# Side-chain swaps in a minibinder against a NodB homology domain-containing protein

The starting design was a 64-residue minibinder, modelled with its first strand lying along a loop of the target, a NodB homology domain-containing protein.

Target sequence: MVPVLTKVPTEQKVVFVTIDDGAIKRDSDLALLEKNGIKASLFLAHNFIAGSSDFYRKYTAAGHLIENHTMTHNLDFIHLSYEQQKAEICGMADFEEQQFGRRPVFFRPPGGPYTMAIRKAVAECGMKAIVDWETKANAGGMDYQVGAGLRPGDIVLMHFRTEFPDDLAAFLKAQKAAGLKVVLLEDYLATP

Starting design: MEESEEYEVYFPKFLKHQIEKIKELLKKNGLDSVKVSYDPENNSLKFVAKDEEELSKLVKLLRD

Folding the sequences together gives this model.
């Protein structure tokens, strides 16, 4: 079974940006990330991005990595049969390989919940971890589960919503205040 | 390590210090029979419902 990560246990002054969904597509969001030198892990769902692979290839060309958020983004995911859960996870992994030339290494469950069976299915589909968060940028502000600021190793959740520019601005302010460097989660966890 | 339980679910977005607040929320929503514990291995709250109907209500209440 794969581990579940809510924060990377490190004392290095790094922070990780993760962005969910993909239903709202704006070139300005990509431009804003590029302007600020941010590379992110994108947990995208097949049904939100199908037919839009060229749009998301702009993200991969810019150094962002696409990760697994299921085929359908079904909020009743935990109630699906094991075979259906595996089809949701493995199917998205196959789609990502076909469209972007890379299989995902991380999974994020729709709506947040998971089971032991889901952890097993994630491993069987070739992923290394479930990635969640303890901090998010939302509604133009920062939301911390612990303390009042960003910590070394925090995994930060954002969404490509209408508010994304305000959320990114709030994150950048918090990042500067904490003295943390944004690093791509996949690169950091791949280092031996 | 406990074996998996029928009608169990984990939510990693709720931290250990929120367990009493979550229990109060469950009680207010008629879900006080749901067992809540902290899983330190995965830094998640574990929920065990009595049946599938209670599990469904629980997930709809707590999901993001």
């Amino acid at each position: 079974m794969v581990p579940v990560l809510t924060k990377v246990p490190t004392e290095q002054k790094v922070v990780f940006v993760t962005i969910d969904d993909g239903a709202i597509k704006r070139d300005s969001d990509l431009a804003l990330l590029e302007k600020n030198g941010i590379k992110a892990s994108l947990f995208l769902a097949h049904n939100f991005i199908a037919g839009s692979s060229d749009f998301y290839r702009k993200y991969t060309a810019a150094g962002h990595l696409i990760e697994n958020h299921t085929m359908t983004h079904n909020l009743d995911f935990i109630h699906l049969s094991y075979e259906q859960q595996k089809a949701e996870i493995c199917g998205m992994a196959d789609f990502e390989e076909q469209q972007f030339g890379r299989r995902p290494v991380f999974f994020r469950p729709p709506g947040g919940p998971y089971t032991m069976a889901i952890r097993k299915a994630v491993a069987e589909c070739g992923m290394k971890a479930i990635v969640d968060w303890e901090t998010k940028a939302n509604a133009g502000g920062m939301d911390y589960q612990v303390g009042a600021g960003l910590r070394p190793g925090d995994i930060v959740l954002m969404h490509f919503r209408t508010e994304f520019p305000d959320d990114l601005a709030a994150f950048l302010k918090a990042q500067k205040a904490a003295g943390l460097k944004v690093v791509l989660l996949e690169d950091y966890l791949a280092t031996p | 390590m406990e074996e998996s339980e029928e009608y169990e679910v984990y939510f990693p977005k709720f931290l250990k210090h929120q367990i009493e607040k979550i229990k109060e929320l469950l009680k207010k929503n008629g879900l006080d029979s749901v067992k809540v514990s902290y899983d330190p291995e995965n830094n998640s709250l574990k929920f065990v419902a009595k049946d599938e109907e209670e599990l469904s209500k629980l997930v709809k209440l707590l999901r993001d």

Binder Y10 paired backbone to backbone with target Y114, flanked by V9 and F11 against target P113. The following binder loop reached target D132, E134 and Q145, while binder residues 42 to 44 met target V4, T6, E134 and Y114. The binder's second helix covered target I78 and H79, and its terminal R63 and D64 formed salt bridges with target D76 and K136, respectively.

All structures and binding effects described here were computed, not measured. Each variant was built on and compared with the incumbent, the best design up to that point.

## F11M and L55Y

Binder F11, in the first strand, rested on target P113, and L55, in the second helix, lay against target I78 and H79. As a result of F11M and L55Y, predicted affinity decreased, and the starting design remained the incumbent.

M11 kept the proline contact. Y55 touched target H79 and hydrogen-bonded to the I78 backbone, and binder S56 bonded to H79. However, binder R63 lost its contacts with target G111 and the L75 backbone, and L15 left target E134. The bulkier tyrosine may have shifted the helix, but neither swap was isolated.

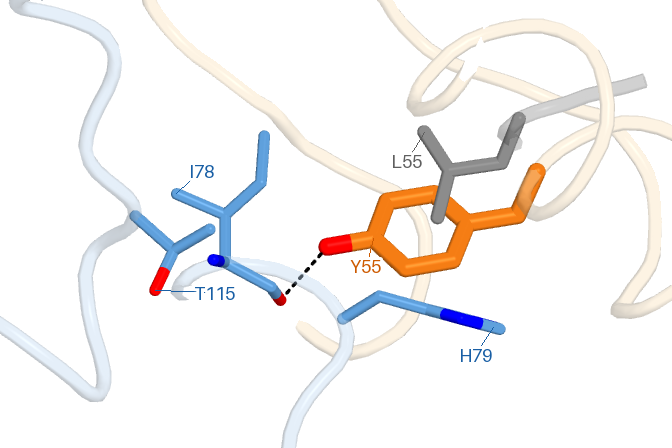
L55Y near target I78, H79 and T115, with the old side chain gray, the new one orange and target residues blue. Here and below, any dashes link polar atoms that lie close in one sampled model; only those that persist from model to model count as bonds in the text.

## Y10F and D64N

Besides its backbone pairing, binder Y10 lay against target Y114 and M116. D64 bonded to the backbone of target G111 and paired its charge with K136. Under Y10F and D64N, predicted affinity held steady, and neither swap was kept.

F10 reproduced the tyrosine's contacts, whereas N64 had no lasting hold on the target. Binder Q18 also lost its hydrogen bond to target Q145. The terminal salt bridge appeared dispensable, perhaps because a chain end is mobile and exposed to water.

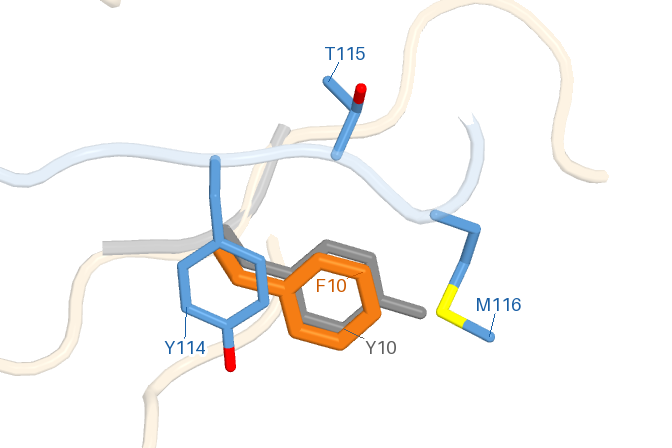
Y10F with target Y114, T115 and M116.

## P12G

Binder P12, in the loop just after the first strand, sat against target Y114 and D132. Variant P12G gave a large predicted affinity gain and became the incumbent.

G12 formed a backbone hydrogen bond to target D132, and binder F11 gained contact with target G112. Proline has a rigid ring and no backbone NH. Glycine supplies that donor and takes up minimal room, which probably let the loop settle closer to the target.

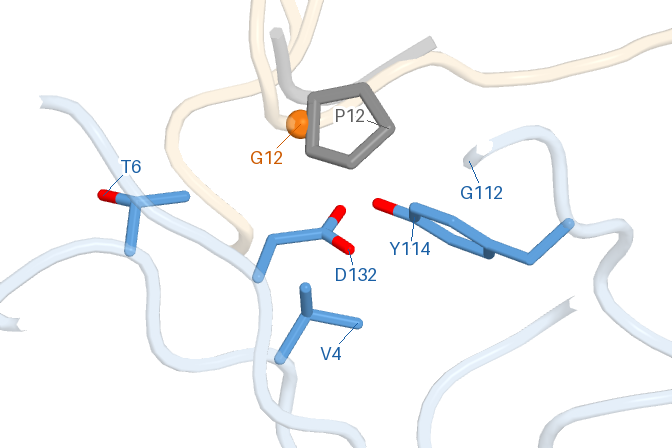
P12G among target V4, T6, G112, Y114 and D132.

## K13Q and F14Y

In the same loop, binder K13 leaned on target W133 and bonded through its backbone to target Q145, which F14 only grazed. As a result of K13Q and F14Y, predicted affinity increased, and both swaps were carried forward.

Q13 retained the lysine's contacts and added a hydrogen bond to the backbone of target G111, although binder F11 drew away from G112. Y14 made no persistent contact. A neutral amide plausibly suits the target backbone here, but the gain could not be assigned to either swap alone.

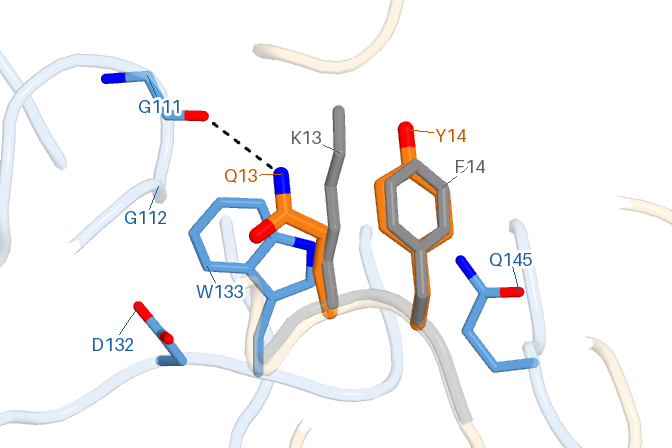
K13Q and F14Y with target G111, G112, D132, W133 and Q145.

## D64F

In the incumbent, binder D64 touched target G111 and W133 and retained its salt bridge to K136. Under D64F, predicted affinity for the target held steady, so the aspartate stayed.

F64 preserved the backbone bond to target G111 and set its ring against W133, K136, L157 and H159. The added packing may have offset the lost charge pair. Since the variant carrying D64N had also been neutral, this position may simply contribute little.

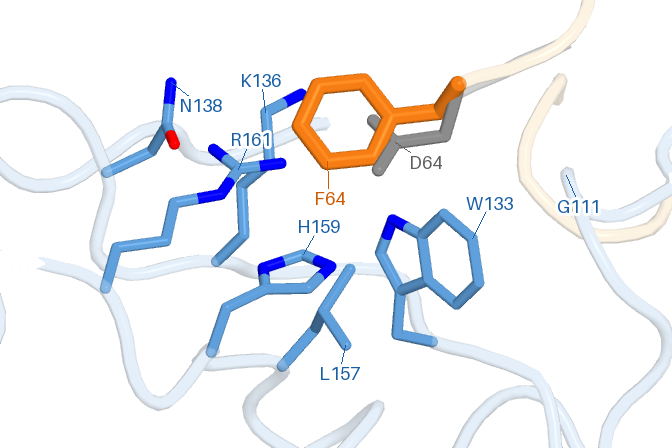
D64F with target G111, W133, K136, N138, L157, H159 and R161.

## H17T

Binder H17, in the first helix, hydrogen-bonded to the backbone of target Q145. Variant H17T showed predicted affinity parity with the incumbent and was set aside.

The shorter threonine made no regular contact, while binder L15 picked up target V146. The histidine's bond was probably worth little, or the new contact compensated for it.

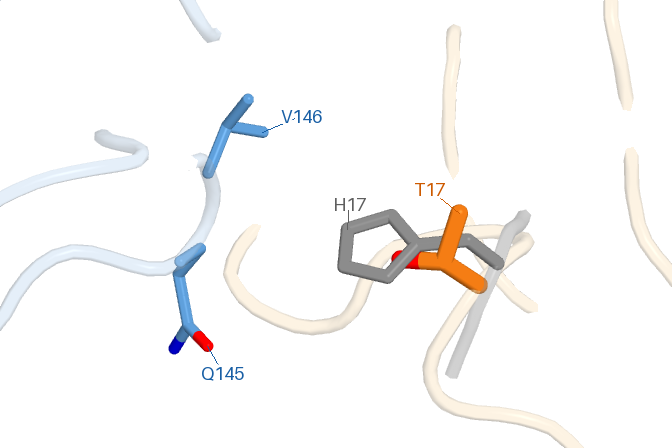
H17T beside target Q145 and V146.

## N42D

Binder N42, in the loop before the third strand, touched target V4 and hydrogen-bonded to R119. As a result of N42D, predicted affinity decreased sharply, and the swap was discarded.

D42 kept the V4 contact, formed a salt bridge with target R119 and bonded to Y114, so the contacts did not explain the loss. One possibility is that stripping water from a carboxylate next to valine cost more than the new bonds returned.

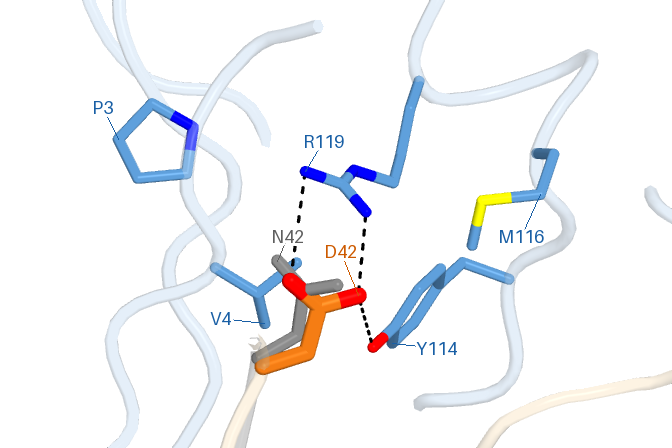
N42D with target P3, V4, Y114, M116 and R119.

## R63T

Binder R63 lay against target L75 and G111, bonded to the L75 backbone and formed a salt bridge with D76. Under R63T, predicted affinity went down steeply, and the arginine was retained.

T63 touched only target G111. Threonine lacks arginine's reach and charge, so the swap probably removed an anchor on the target loop containing L75 and D76.

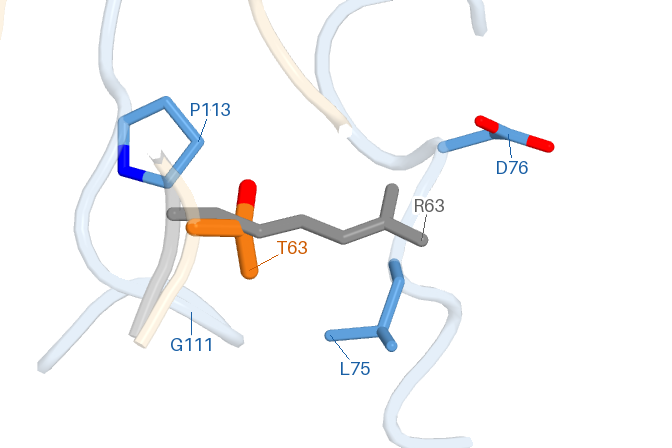
R63T with target L75, D76, G111 and P113.

## G12L

Binder G12 contacted target D132 through a backbone hydrogen bond. Variant G12L produced a large predicted affinity loss, leaving the incumbent in place.

The complex could not be modelled reliably, so no new contacts could be assigned. Taken with glycine's advantage over proline, this suggested that the site has little room for a side chain, or requires a backbone shape that glycine adopts most easily.

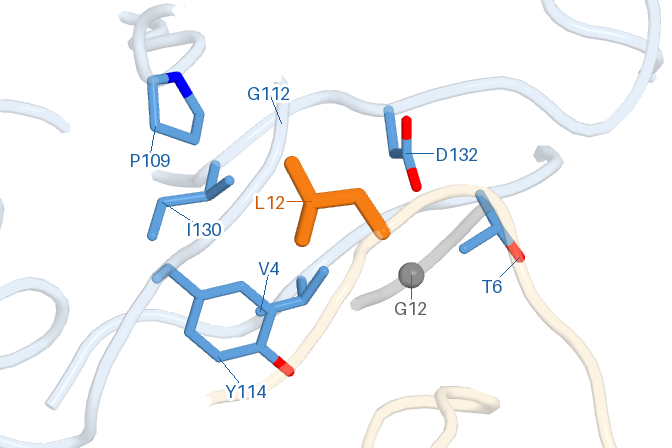
G12L with target V4, T6, P109, G112, Y114, I130 and D132.

## Q13R and I19K

Binder Q13 touched target W133 and bonded to G111 and Q145, while I19, in the first helix, had no stable target contact. As a result of Q13R and I19K, predicted affinity decreased, and both were dropped.

R13 lay against target W133 and Q145 but lacked the G111 bond, and K19 stayed clear of the target. Binder G12 lost its bond to target D132, and V9 and L15 also shed contacts. Arginine may have displaced the loop, or lysine may have disturbed the binder's own fold.

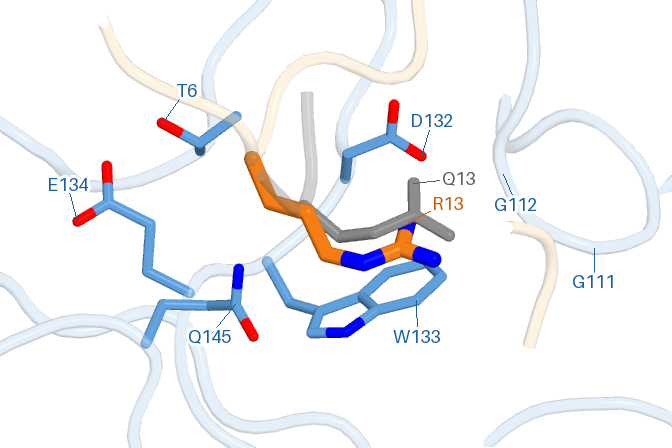
Q13R with target T6, G111, G112, D132, W133, E134 and Q145.

## Y10L

The ring of binder Y10 spanned target Y114 and M116, alongside the backbone pairing. Under Y10L, predicted affinity for the target went down by a wide margin, and the tyrosine stayed.

L10 still paired with target Y114 but no longer reached M116. Binder G12 and Q13 lost their bonds to target D132 and G111, respectively, and L15 left Q145. A flat aromatic ring probably seats the strand, and with it the following loop, better than a branched aliphatic group.

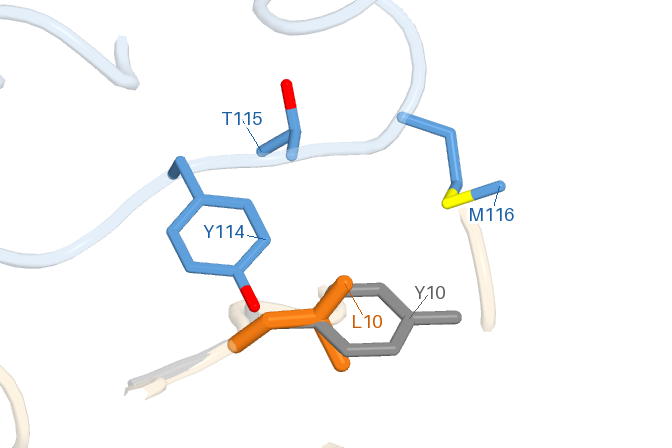
Y10L with target Y114, T115 and M116.

## D39E

Binder D39, in the second strand, made only glancing contact with target M116. Variant D39E gave predicted affinity parity and was not adopted.

E39 formed no sustained contact. Lengthening an acidic side chain at the rim of the interface apparently changed little.

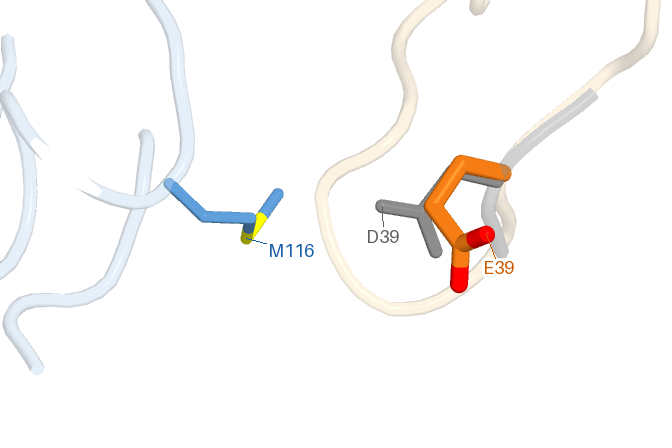
D39E near target M116.

## L15G

Binder L15, in the loop leading to the first helix, rested against target E134 and Q145. As a result of L15G, predicted affinity increased, and this variant became the incumbent.

G15 only brushed target Q145. Binder Q13 gained contact with target G112, and Q18 traded its hydrogen bond to Q145 for simple packing. Leucine may have been poorly matched to its polar neighbours, or glycine may have let the loop relax against the target.

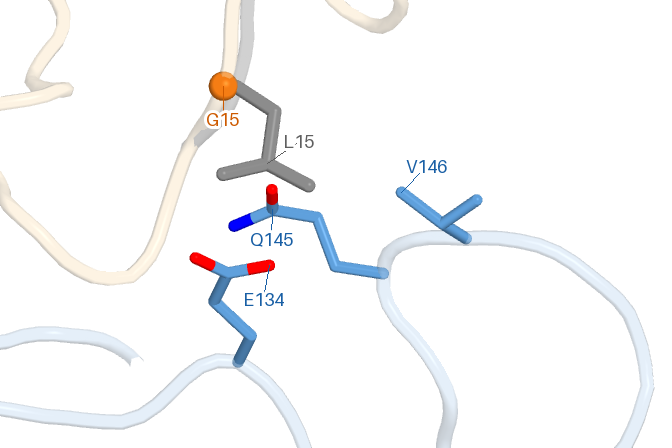
L15G with target E134, Q145 and V146.

## Y10F

Binder Y10 still paired with target Y114 and lay against Y114 and M116. Under Y10F, this time made alone, predicted affinity held steady, and the incumbent was unchanged.

F10 maintained all of these contacts. Set against the leucine result, this implied that the aromatic ring mattered and its hydroxyl did not.

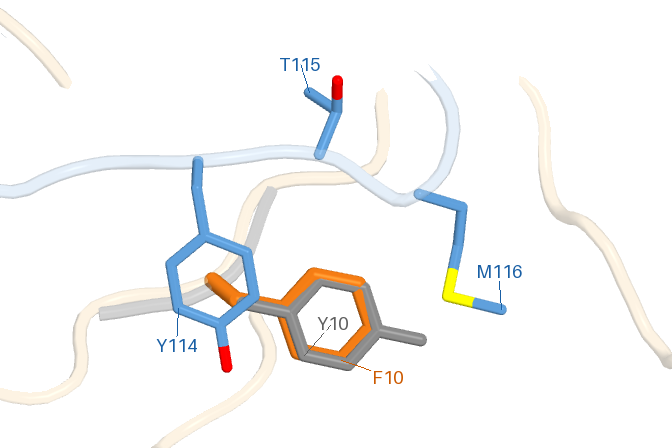
Y10F with target Y114, T115 and M116.

## Q18M and N42D

Binder Q18, in the first helix, touched target Q145, and N42 met target V4 and R119. The variant carrying Q18M and N42D showed a predicted affinity loss and was set aside.

M18 kept the Q145 contact, and binder G15 gained a backbone bond to the same target residue. D42 again bonded to target Y114 and formed the R119 salt bridge. Aspartate was the likelier cause, given its earlier effect alone; the methionine was never tested separately.

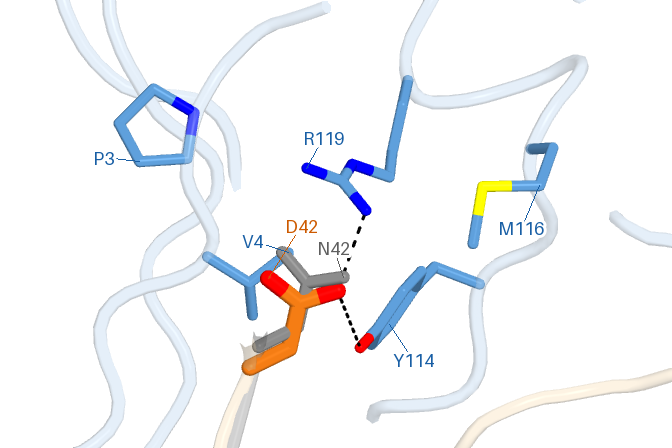
N42D with target P3, V4, Y114, M116 and R119.

## V9Y and G12Y

Binder V9, in the first strand, touched target I78, and the G12 backbone bonded to target D132. As a result of V9Y and G12Y, predicted affinity decreased sharply, and neither was kept.

No trustworthy bound arrangement emerged. The outcome resembled that of G12L and was consistent with crowding at position 12, although V9Y may also have contributed.

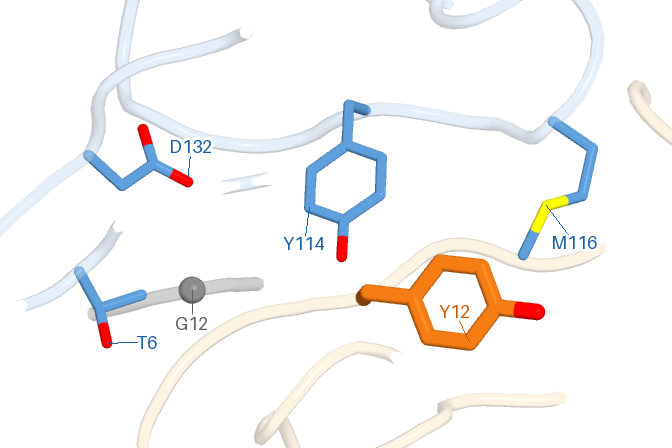
G12Y, with the variant laid onto the earlier design's pose, beside target T6, Y114, M116 and D132.

## The final design

The best design carried P12G, K13Q, F14Y and L15G, all in one loop. Its predicted affinity was far higher than that of the start, and its interface was modelled with confidence.

Final design: MEESEEYEVYFGQYGKHQIEKIKELLKKNGLDSVKVSYDPENNSLKFVAKDEEELSKLVKLLRD

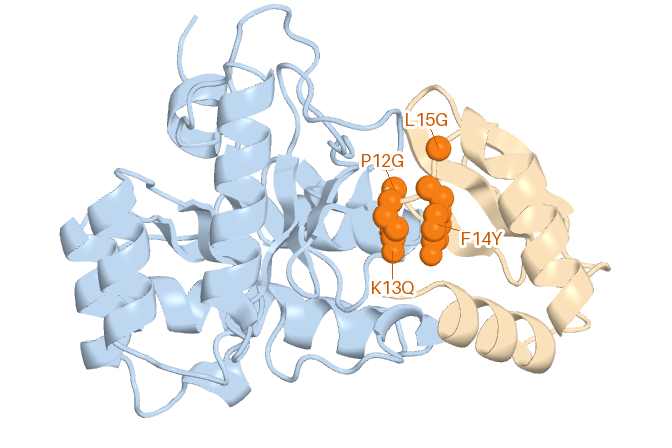
The final complex, with the target pale blue, the binder pale orange and side chains that differ from the start as orange spheres.

## What the target wants from a binder

The predictions favored a strand paired with target Y114, with an aromatic ring at binder position 10 reaching target M116; tyrosine and phenylalanine served equally. In the following loop they favored glycine at 12, bonded to target D132, and glycine over leucine at 15. Glutamine at 13 fitted against target G111 and W133, though it was only introduced together with Y14.

Elsewhere, the models preferred neutral asparagine at binder position 42, beside target V4 and R119, and long, positive arginine at 63, reaching target L75 and D76. Nonpolar binder residues 9, 11, 55 and 59 covered target P113 and I78, but none was varied alone. Binder positions 17, 39 and 64 tolerated the swaps tried.

The predictions argued against bulk at binder position 12, leucine at 10, aspartate at 42 and threonine at 63. An added salt bridge or extra packing did not by itself raise predicted affinity, whereas removing side chains from the binder's loop did.